The target is a TonB-dependent receptor domain-containing protein from Campylobacter.

Target sequence: MKNITIADDIKINDYFSVILSAARSNFESKNKQTGVKSYDKSGNSYAGSLIYRPVENVSLYFTYADSLQTGSAYTYTDVRNPRYGETIVLKPYRSKQYEVGAKARIDELDLSAALFEIKRPIAYVGDNGEYGTQGEQVNRGLELTTGGKITNDLSVMGGITLIQPN

Starting nanobody, numbered sequentially along the chain: QVQLAESGGGLVQPGGSLRLSCSASGGFFLLDTVGWYRQAPGKQRELVASISLYGGGKTNYADSVKGRFTISRDNVEKRVYLEMNNLKPEDTAVYYCNARLDFTDYWGQGTQVTVSS

Predicted structure:
Amino acid sequence: MKNITIADDIKINDYFSVILSAARSNFESKNKQTGVKSYDKSGNSYAGSLIYRPVENVSLYFTYADSLQTGSAYTYTDVRNPRYGETIVLKPYRSKQYEVGAKARIDELDLSAALFEIKRPIAYVGDNGEYGTQGEQVNRGLELTTGGKITNDLSVMGGITLIQPN
Amino acid sequence: QVQLAESGGGLVQPGGSLRLSCSASGGFFLLDTVGWYRQAPGKQRELVASISLYGGGKTNYADSVKGRFTISRDNVEKRVYLEMNNLKPEDTAVYYCNARLDFTDYWGQGTQVTVSS
């Protein structure tokens, strides 16, 4: 597997900045005896964050990120299916994540909150007898975290993650 | 002011494992990225791995460590870890935690990692 990654952060102005990244993954398999490729798929993946700092101790952000994975292999096992005994390999599939959040520091106390949504393709044999990506799993959640000092003698640390699966 | 502290360095045999930890005082959640750099004697400091503190935590690795090192973050403990597996003598260096906030870099004092028979 070969992976090339480029990443950069960019200042737009005093309040806005972005962080961008791109990667290209190449999924390759060869027969060791002959050196002939038996599988060769590639794809790009991207991530980006738009960051807004209205004041120096507060950040608000939006992030998109995707993850590229090798496609699953499936062999048809139902003898009544016209494709019985055939093995297919799906093209690489893409999970996507969207997130909005806020980060703040108040004196010595750190706070963060994020809302996120993760979409992942689901492959199965549909009603037409064809194996493929025919659905999507969507997980939505809320993450809250805190840590630091409330007073000179009292510190806190904690987090809550709430997830709504579909 | 952001202050960084590293821990977890030491002496290990080739093929061994170490876990480096970096903590930040003065604003961990506000950081944009946290990463690890290393510097061997007579060489320039080089990026080992970095992780974004936004979204899903996009990671970036030097080619020489891919598949052997893993960077991760723990927002509750406010730490970033570097798991180093299958260590080689060429991994011997001082490892520095780096954090970036609004285009300003902060550096730790460094921790020595030595891989030797």
């Amino acid at each position: 597997m070969k992976n090339i990654t480029i990443a950069d952060d960019i200042k737009i102005n005093d309040y806005f900045s972005v962080i961008l990244s791109a990667a290209r993954s190449n999924f390759e398999s060869k027969n060791k005896q002959t050196g002939v490729k038996s599988y060769d798929k590639s794809g790009n993946s991207y991530a980006g964050s738009l960051i807004y700092r209205p004041v120096e101790n507060v950040s608000l952000y939006f992030t998109y990120a995707d993850s590229l994975q090798t496609g699953s292999a499936y062999t048809y096992t139902d003898v009544r299916n016209p494709r019985y005994g055939e093995t297919i390999v799906l093209k690489p599939y893409r999970s996507k994540q969207y997130e909005v959040g806020a980060k703040a520091r108040i004196d010595e106390l750190d706070l963060s909150a994020a809302l996120f949504e993760i979409k992942r393709p689901i492959a199965y044999v549909g009603d037409n007898g064809e194996y493929g990506t025919q659905g999507e799993q969507v997980n939505r959640g809320l993450e809250l975290t805190t840590g630091g000092k409330i007073t000179n003698d009292l510190s806190v640390m904690g987090g809550i993650t709430l997830i709504q699966p579909n | 002011q952001v202050q960084l502290a590293e821990s977890g360095g030491g002496l290990v045999q080739p093929g061994g494992s170490l876990r480096l930890s970096c903590s930040a005082s003065g604003g961990f959640f506000l950081l944009d990225t946290v990463g690890w750099y290393r510097q061997a004697p007579g060489k320039q400091r080089e990026l080992v791995a970095s992780i974004s503190l936004y979204g899903g935590g996009k990671t970036n690795y030097a080619d020489s460590v891919k598949g052997r090192f893993t960077i991760s973050r723990d927002n509750v403990e406010k730490r970033v870890y570097l798991e180093m597996n299958n260590l080689k003598p060429e991994d011997t260096a001082v490892y520095y935690c780096n954090a970036r906030l609004d285009f300003t870099d902060y550096w730790g004092q460094g921790t020595q990692v030595t891989v030797s028979s």

All structures and binding outcomes here are computed predictions, not measurements.

Variant D102S, assessed against the target, shows a predicted loss in affinity from the starting design, the current lead. In CDR3, D102 forms a salt bridge with target R53, which neutral serine cannot keep. That probably matters, though the variant has no reliable pose to confirm it.

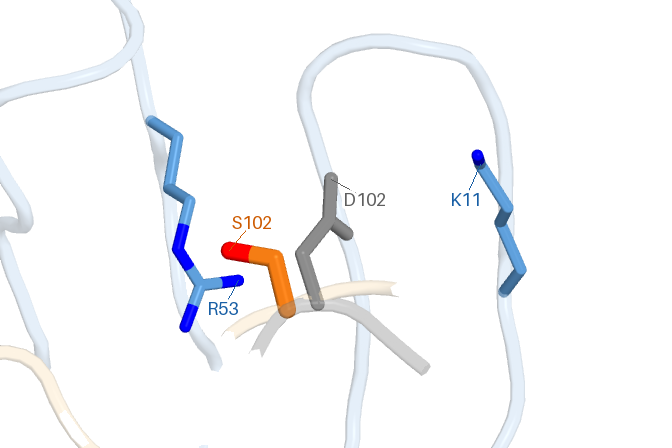
D102S on the earlier design's pose near target K11 and R53, with the old side chain gray, the new one orange and target residues blue. These views use one predicted model apiece and draw its polar contacts as dashes; the description keeps to bonds found in a majority of the models.

Carrying L101G, the binder is predicted to fall far short of the current lead. L101 in CDR3 only grazes target R53, so contacts explain little, and the variant cannot be placed confidently. Glycine may leave the loop too flexible to position its neighbors.

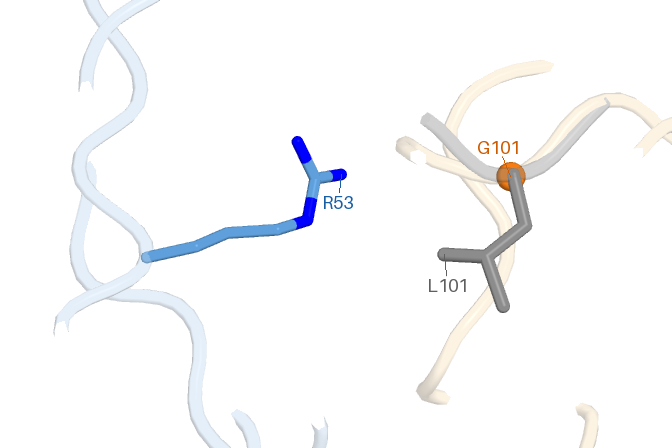
L101G on the earlier design's pose, with target R53.

For predicted binding, G55T with F103L is strongly detrimental. G55 in CDR2 lightly touches target Y61, T63, Q97 and E99, while F103 in CDR3 rests on target D9, I10, K11 and S17. Threonine may crowd the first site, or leucine may cover the second less well than a ring. With no dependable pose, both remain possible.

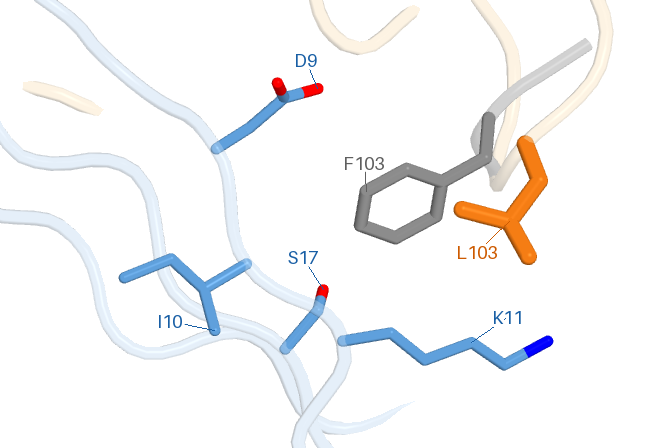
F103L on the earlier design's pose, with target D9, I10, K11 and S17.

If L30F and G55I go in together, the current lead is expected to remain the better binder. L30 in CDR1 nestles against target N57, V58, K103, A104 and R105. Both mutations add bulk close to the target and could spoil the fit, but the pose is too uncertain to tell.

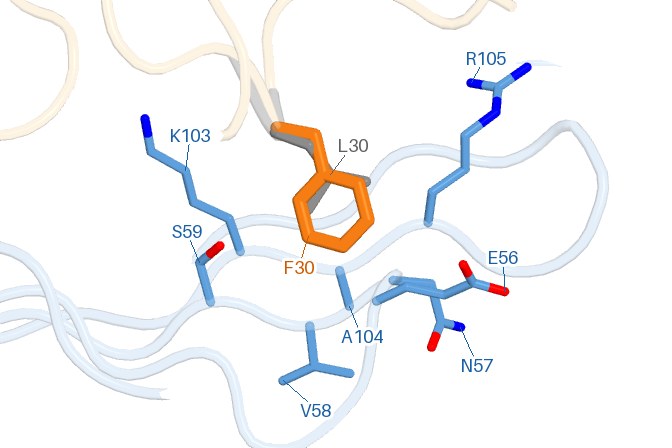
L30F on the earlier design's pose, with target E56 to S59 and K103 to R105.

The binder bearing F29Y and D102E underperforms the current lead by a wide predicted margin. F29 in CDR1 lies on target D110, L111, S112, T145 and T146, and its backbone hydrogen-bonds to target K103. The added hydroxyl may be hard to accommodate, or the longer glutamate may misalign the salt bridge to target R53. No trustworthy pose emerges to settle it.

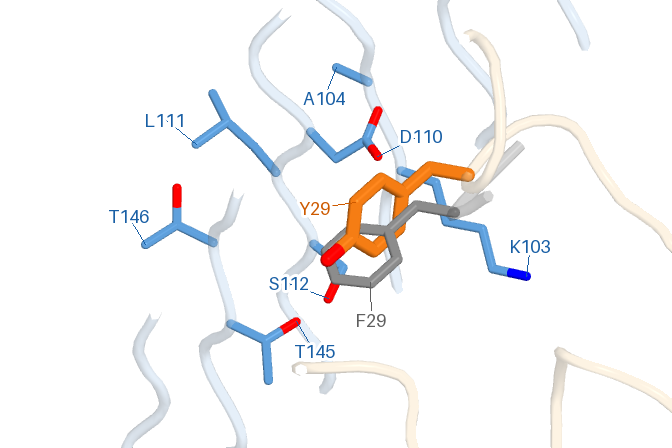
F29Y on the earlier design's pose, with target K103, A104, D110 to S112, T145 and T146.

Variant Y54M with G56T gives a large predicted loss in affinity. In CDR2, Y54 packs against target I19, I51, Y61 and K103 and hydrogen-bonds to target R53, while G56 skims target Q97 and E99. Methionine offers neither ring nor hydroxyl, a plausible cost, but the pose is unresolved and the threonine may contribute.

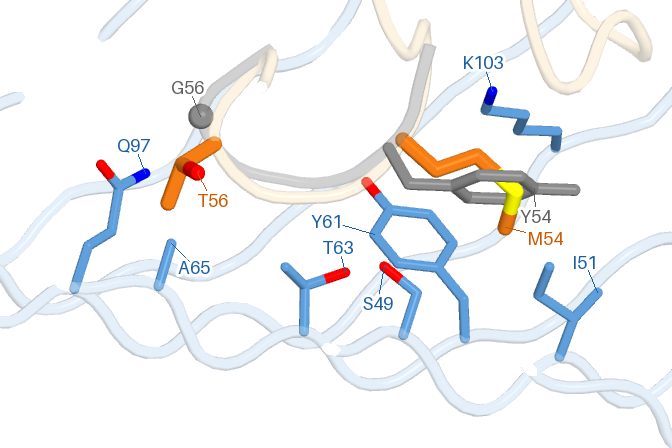
Y54M and G56T on the earlier design's pose, with target S49, I51, Y61, T63, A65, Q97 and K103.

With L30S and F103S, the binder is predicted to trail the current lead. Small polar serines replace hydrophobic side chains that covered the patches around target V58 and I10. Lost packing at either is a reasonable inference, although the variant has no reliable pose.

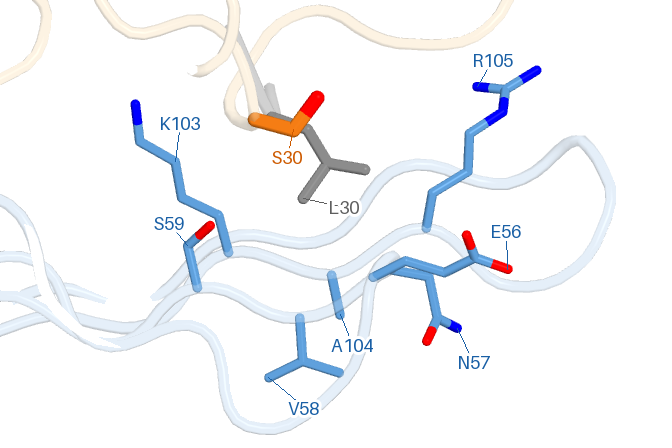
L30S on the earlier design's pose, with target E56 to S59 and K103 to R105.

For predicted binding, L101E is detrimental. Glutamate might pair with nearby target R53, but no convincing pose forms. Since glycine also loses here, the leucine may support the shape of CDR3 in a way its slight target contact does not reveal.

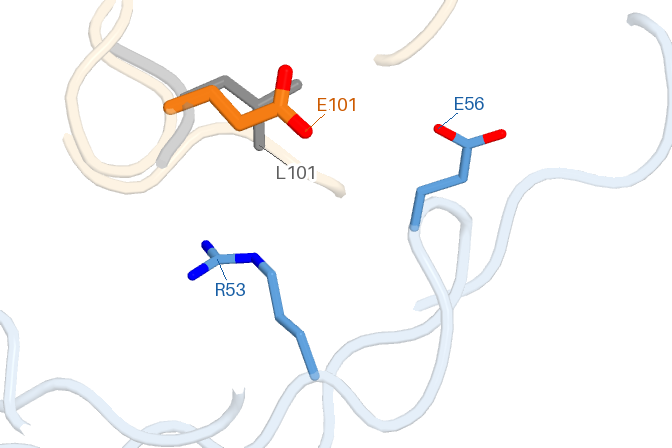
L101E on the earlier design's pose, with target R53 and E56.

If T33L and G56P go in together, the current lead is predicted to be far outperformed. T33 in CDR1 had no stable contact, whereas leucine reaches hydrophobic target I19. Proline at binder position 56 packs on target A65 and Q97 and may stiffen CDR2. Binder K58 gains a hydrogen bond to target S45, and binder N60 and R100 gain packing on target T5 and D9, respectively, while binder L31 loses its backbone bond to target K103. Neither mutation can be credited alone, and both carry forward in the new lead.

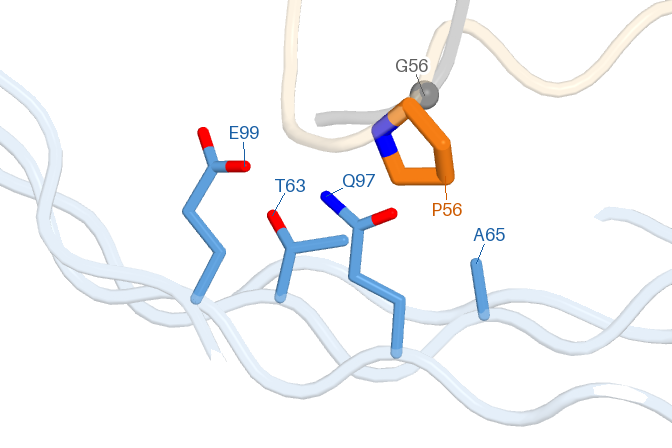
G56P with target T63, A65, Q97 and E99.

The binder bearing F29N is predicted to fall well below the current lead. It adopts a different pose, with the asparagine hydrogen-bonding to target D9 and packing on target D9 and K11, instead of occupying the patch around target L111. The phenyl ring seems to help anchor the lead's pose.

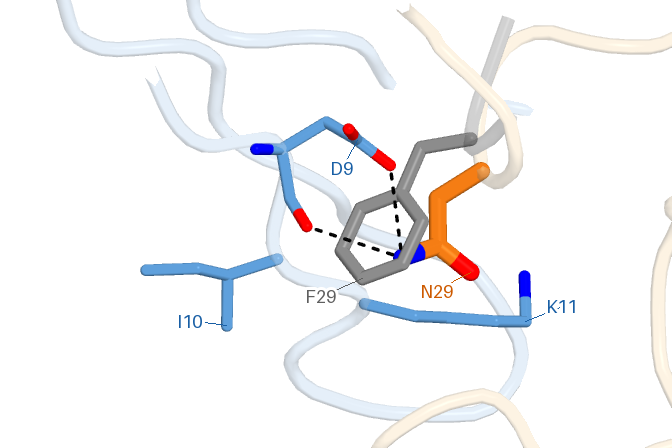
F29N with target D9, I10 and K11, the old binder laid onto the new pose.

Variant G27R with F29H shows a predicted loss in affinity. G27 in CDR1 only brushed target R105 and D110, whereas arginine packs on target R105 and forms a salt bridge with target E56. Histidine keeps the backbone bond to target K103 but packs only on target D110. Binder G26 gains a backbone bond to target R105, binder F28 loses one to target D110, and binder L30 leaves target V58. The new polar contacts apparently do not repay these losses.

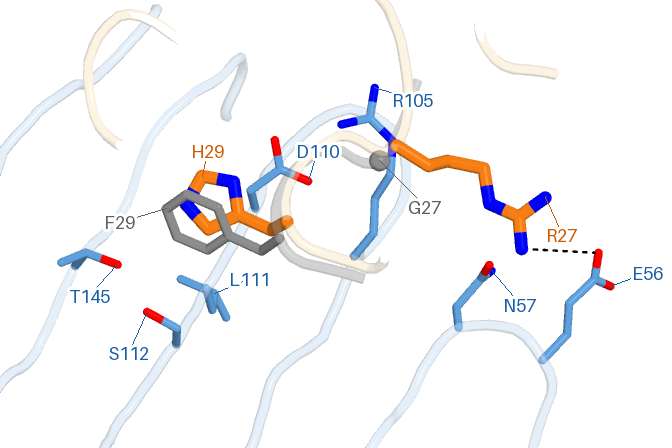
F29H and G27R with target E56, N57, R105, D110 to S112 and T145.

Carrying G55V, the binder is predicted to be much weaker than the current lead. G55 now makes a backbone hydrogen bond to target E99, which valine trades for packing on target I19 and T63. Neighboring contacts rearrange, with binder L33 losing target I19 and binder K58 losing its bond to target S45. As in the earlier threonine and isoleucine variants, a branched side chain may not suit this turn.

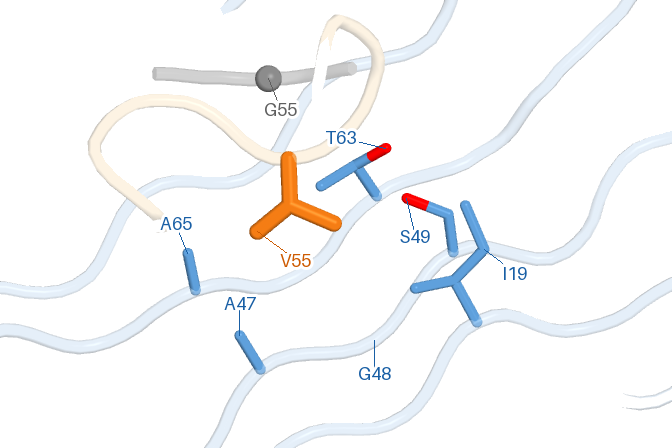
G55V with target I19, A47 to S49, T63 and A65, the old binder laid onto the new pose.

For predicted binding, F29N with L33T is strongly detrimental. The asparagine keeps the backbone bond to target K103 and adds a bond to the backbone of target A104, but no longer covers target L111, S112, T145 or T146. Threonine gives up target I19, the pose shifts, and binder L30 loses target A104 and R105. F29N alone already gives a large loss, so this trial cannot establish the value of L33.

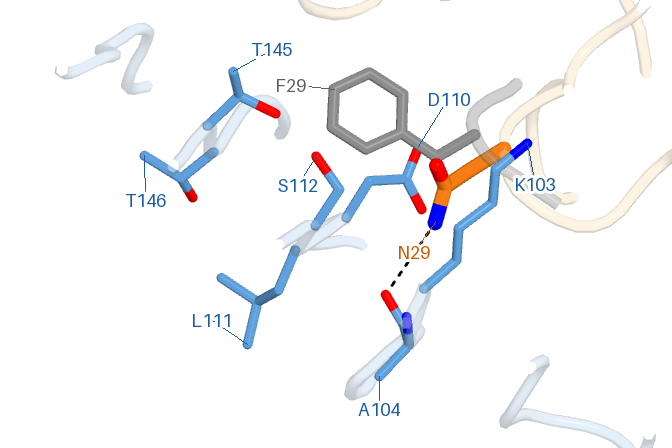
F29N with target K103, A104, D110 to S112, T145 and T146.

If S50Y goes in, the current lead is expected to be roughly matched. Neither serine nor tyrosine at this CDR2 position makes a lasting target contact. The ring seems tolerated but unused, and the lead keeps its serine.

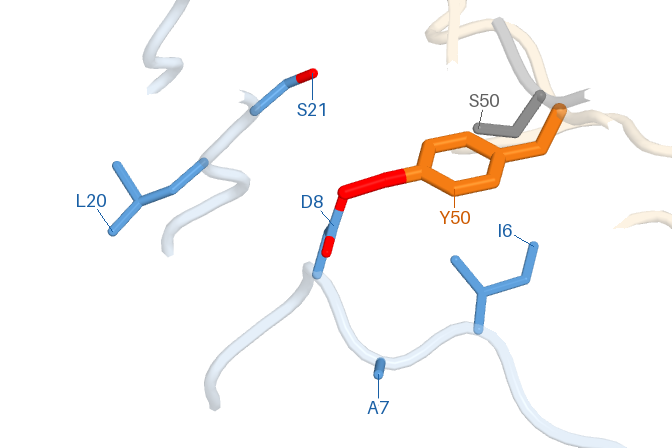
S50Y with target I6, A7, D8, L20 and S21.

The binder bearing G27L and F103Y is predicted to lag far behind the current lead. Leucine packs on target E56, while tyrosine keeps target D9, I10 and K11 but loses target S17. Binder F28 loses its backbone bond to target D110, as in the G27R variant, and binder F29 slips off target T145 and T146. Binder D32 also comes close to the like-charged target D9. A disturbed CDR1 is a plausible cause, though either mutation could be responsible.

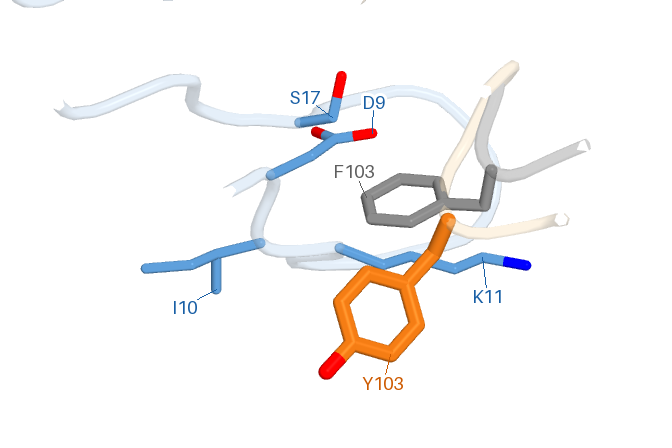
F103Y with target D9, I10, K11 and S17.

Variant S50K gives a predicted gain in affinity. Where serine made no stable contact, lysine hydrogen-bonds to the backbone of target A7. Its long, flexible chain and terminal amine probably reach a partner that serine and tyrosine miss. Binder Y54 also gains a bond to target S59, but that appears in the G55V and G27L/F103Y variants too, so it is not enough by itself. S50K joins the lead.

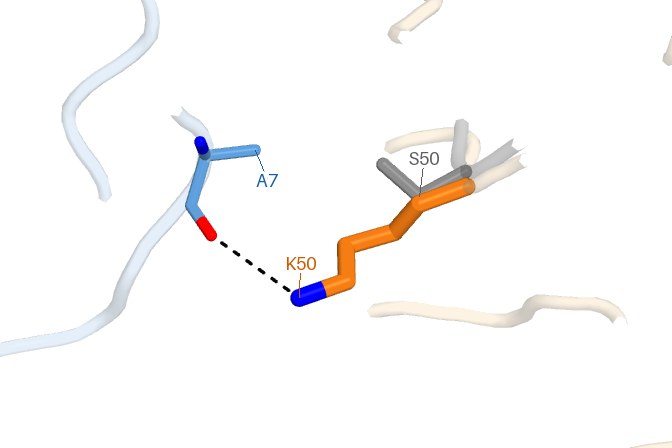
S50K with target A7.

The best design overall carries T33L, S50K and G56P. It is predicted to bind far better than the start, with moderate confidence in the modelled interface.

Final sequence: QVQLAESGGGLVQPGGSLRLSCSASGGFFLLDLVGWYRQAPGKQRELVAKISLYGPGKTNYADSVKGRFTISRDNVEKRVYLEMNNLKPEDTAVYYCNARLDFTDYWGQGTQVTVSS

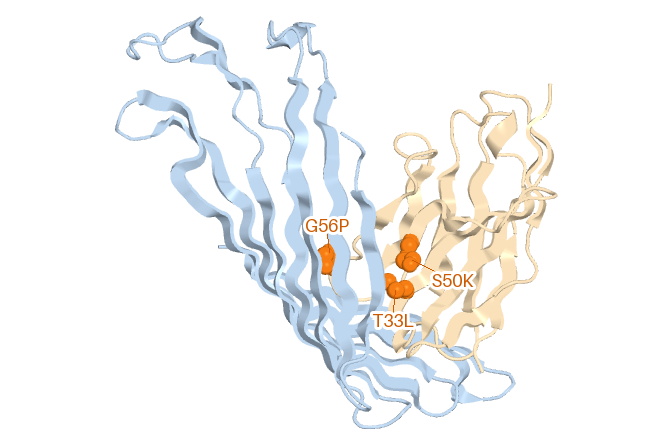
The final complex, with the target pale blue, the binder pale orange and side chains that differ from the start as orange spheres.

The predictions favor a binder that lays hydrophobic side chains across the target's strands and secures them with well-placed polar contacts. In CDR1, that means phenylalanine at 29 over target L111 and T145, leucine at 30 by target V58, and leucine at 33 on target I19. In CDR2, it means lysine at 50 reaching the backbone of target A7, tyrosine at 54 against target I51 and Y61, glycine at 55, and proline at 56 on target A65 and Q97. In CDR3, it means leucine at 101, aspartate at 102 paired with target R53, and phenylalanine at 103 over target I10. Support for binder positions 30, 33, 54, 56 and 103 comes only from combined mutations and modelled contacts.

The predictions disfavor polar replacements for binder F29, branched side chains at binder position 55, replacing binder L101 with glycine or glutamate, and removing the charge of binder D102. Less certainly, they also disfavor added bulk at binder position 27, where new contacts come with a loss of existing CDR1 packing.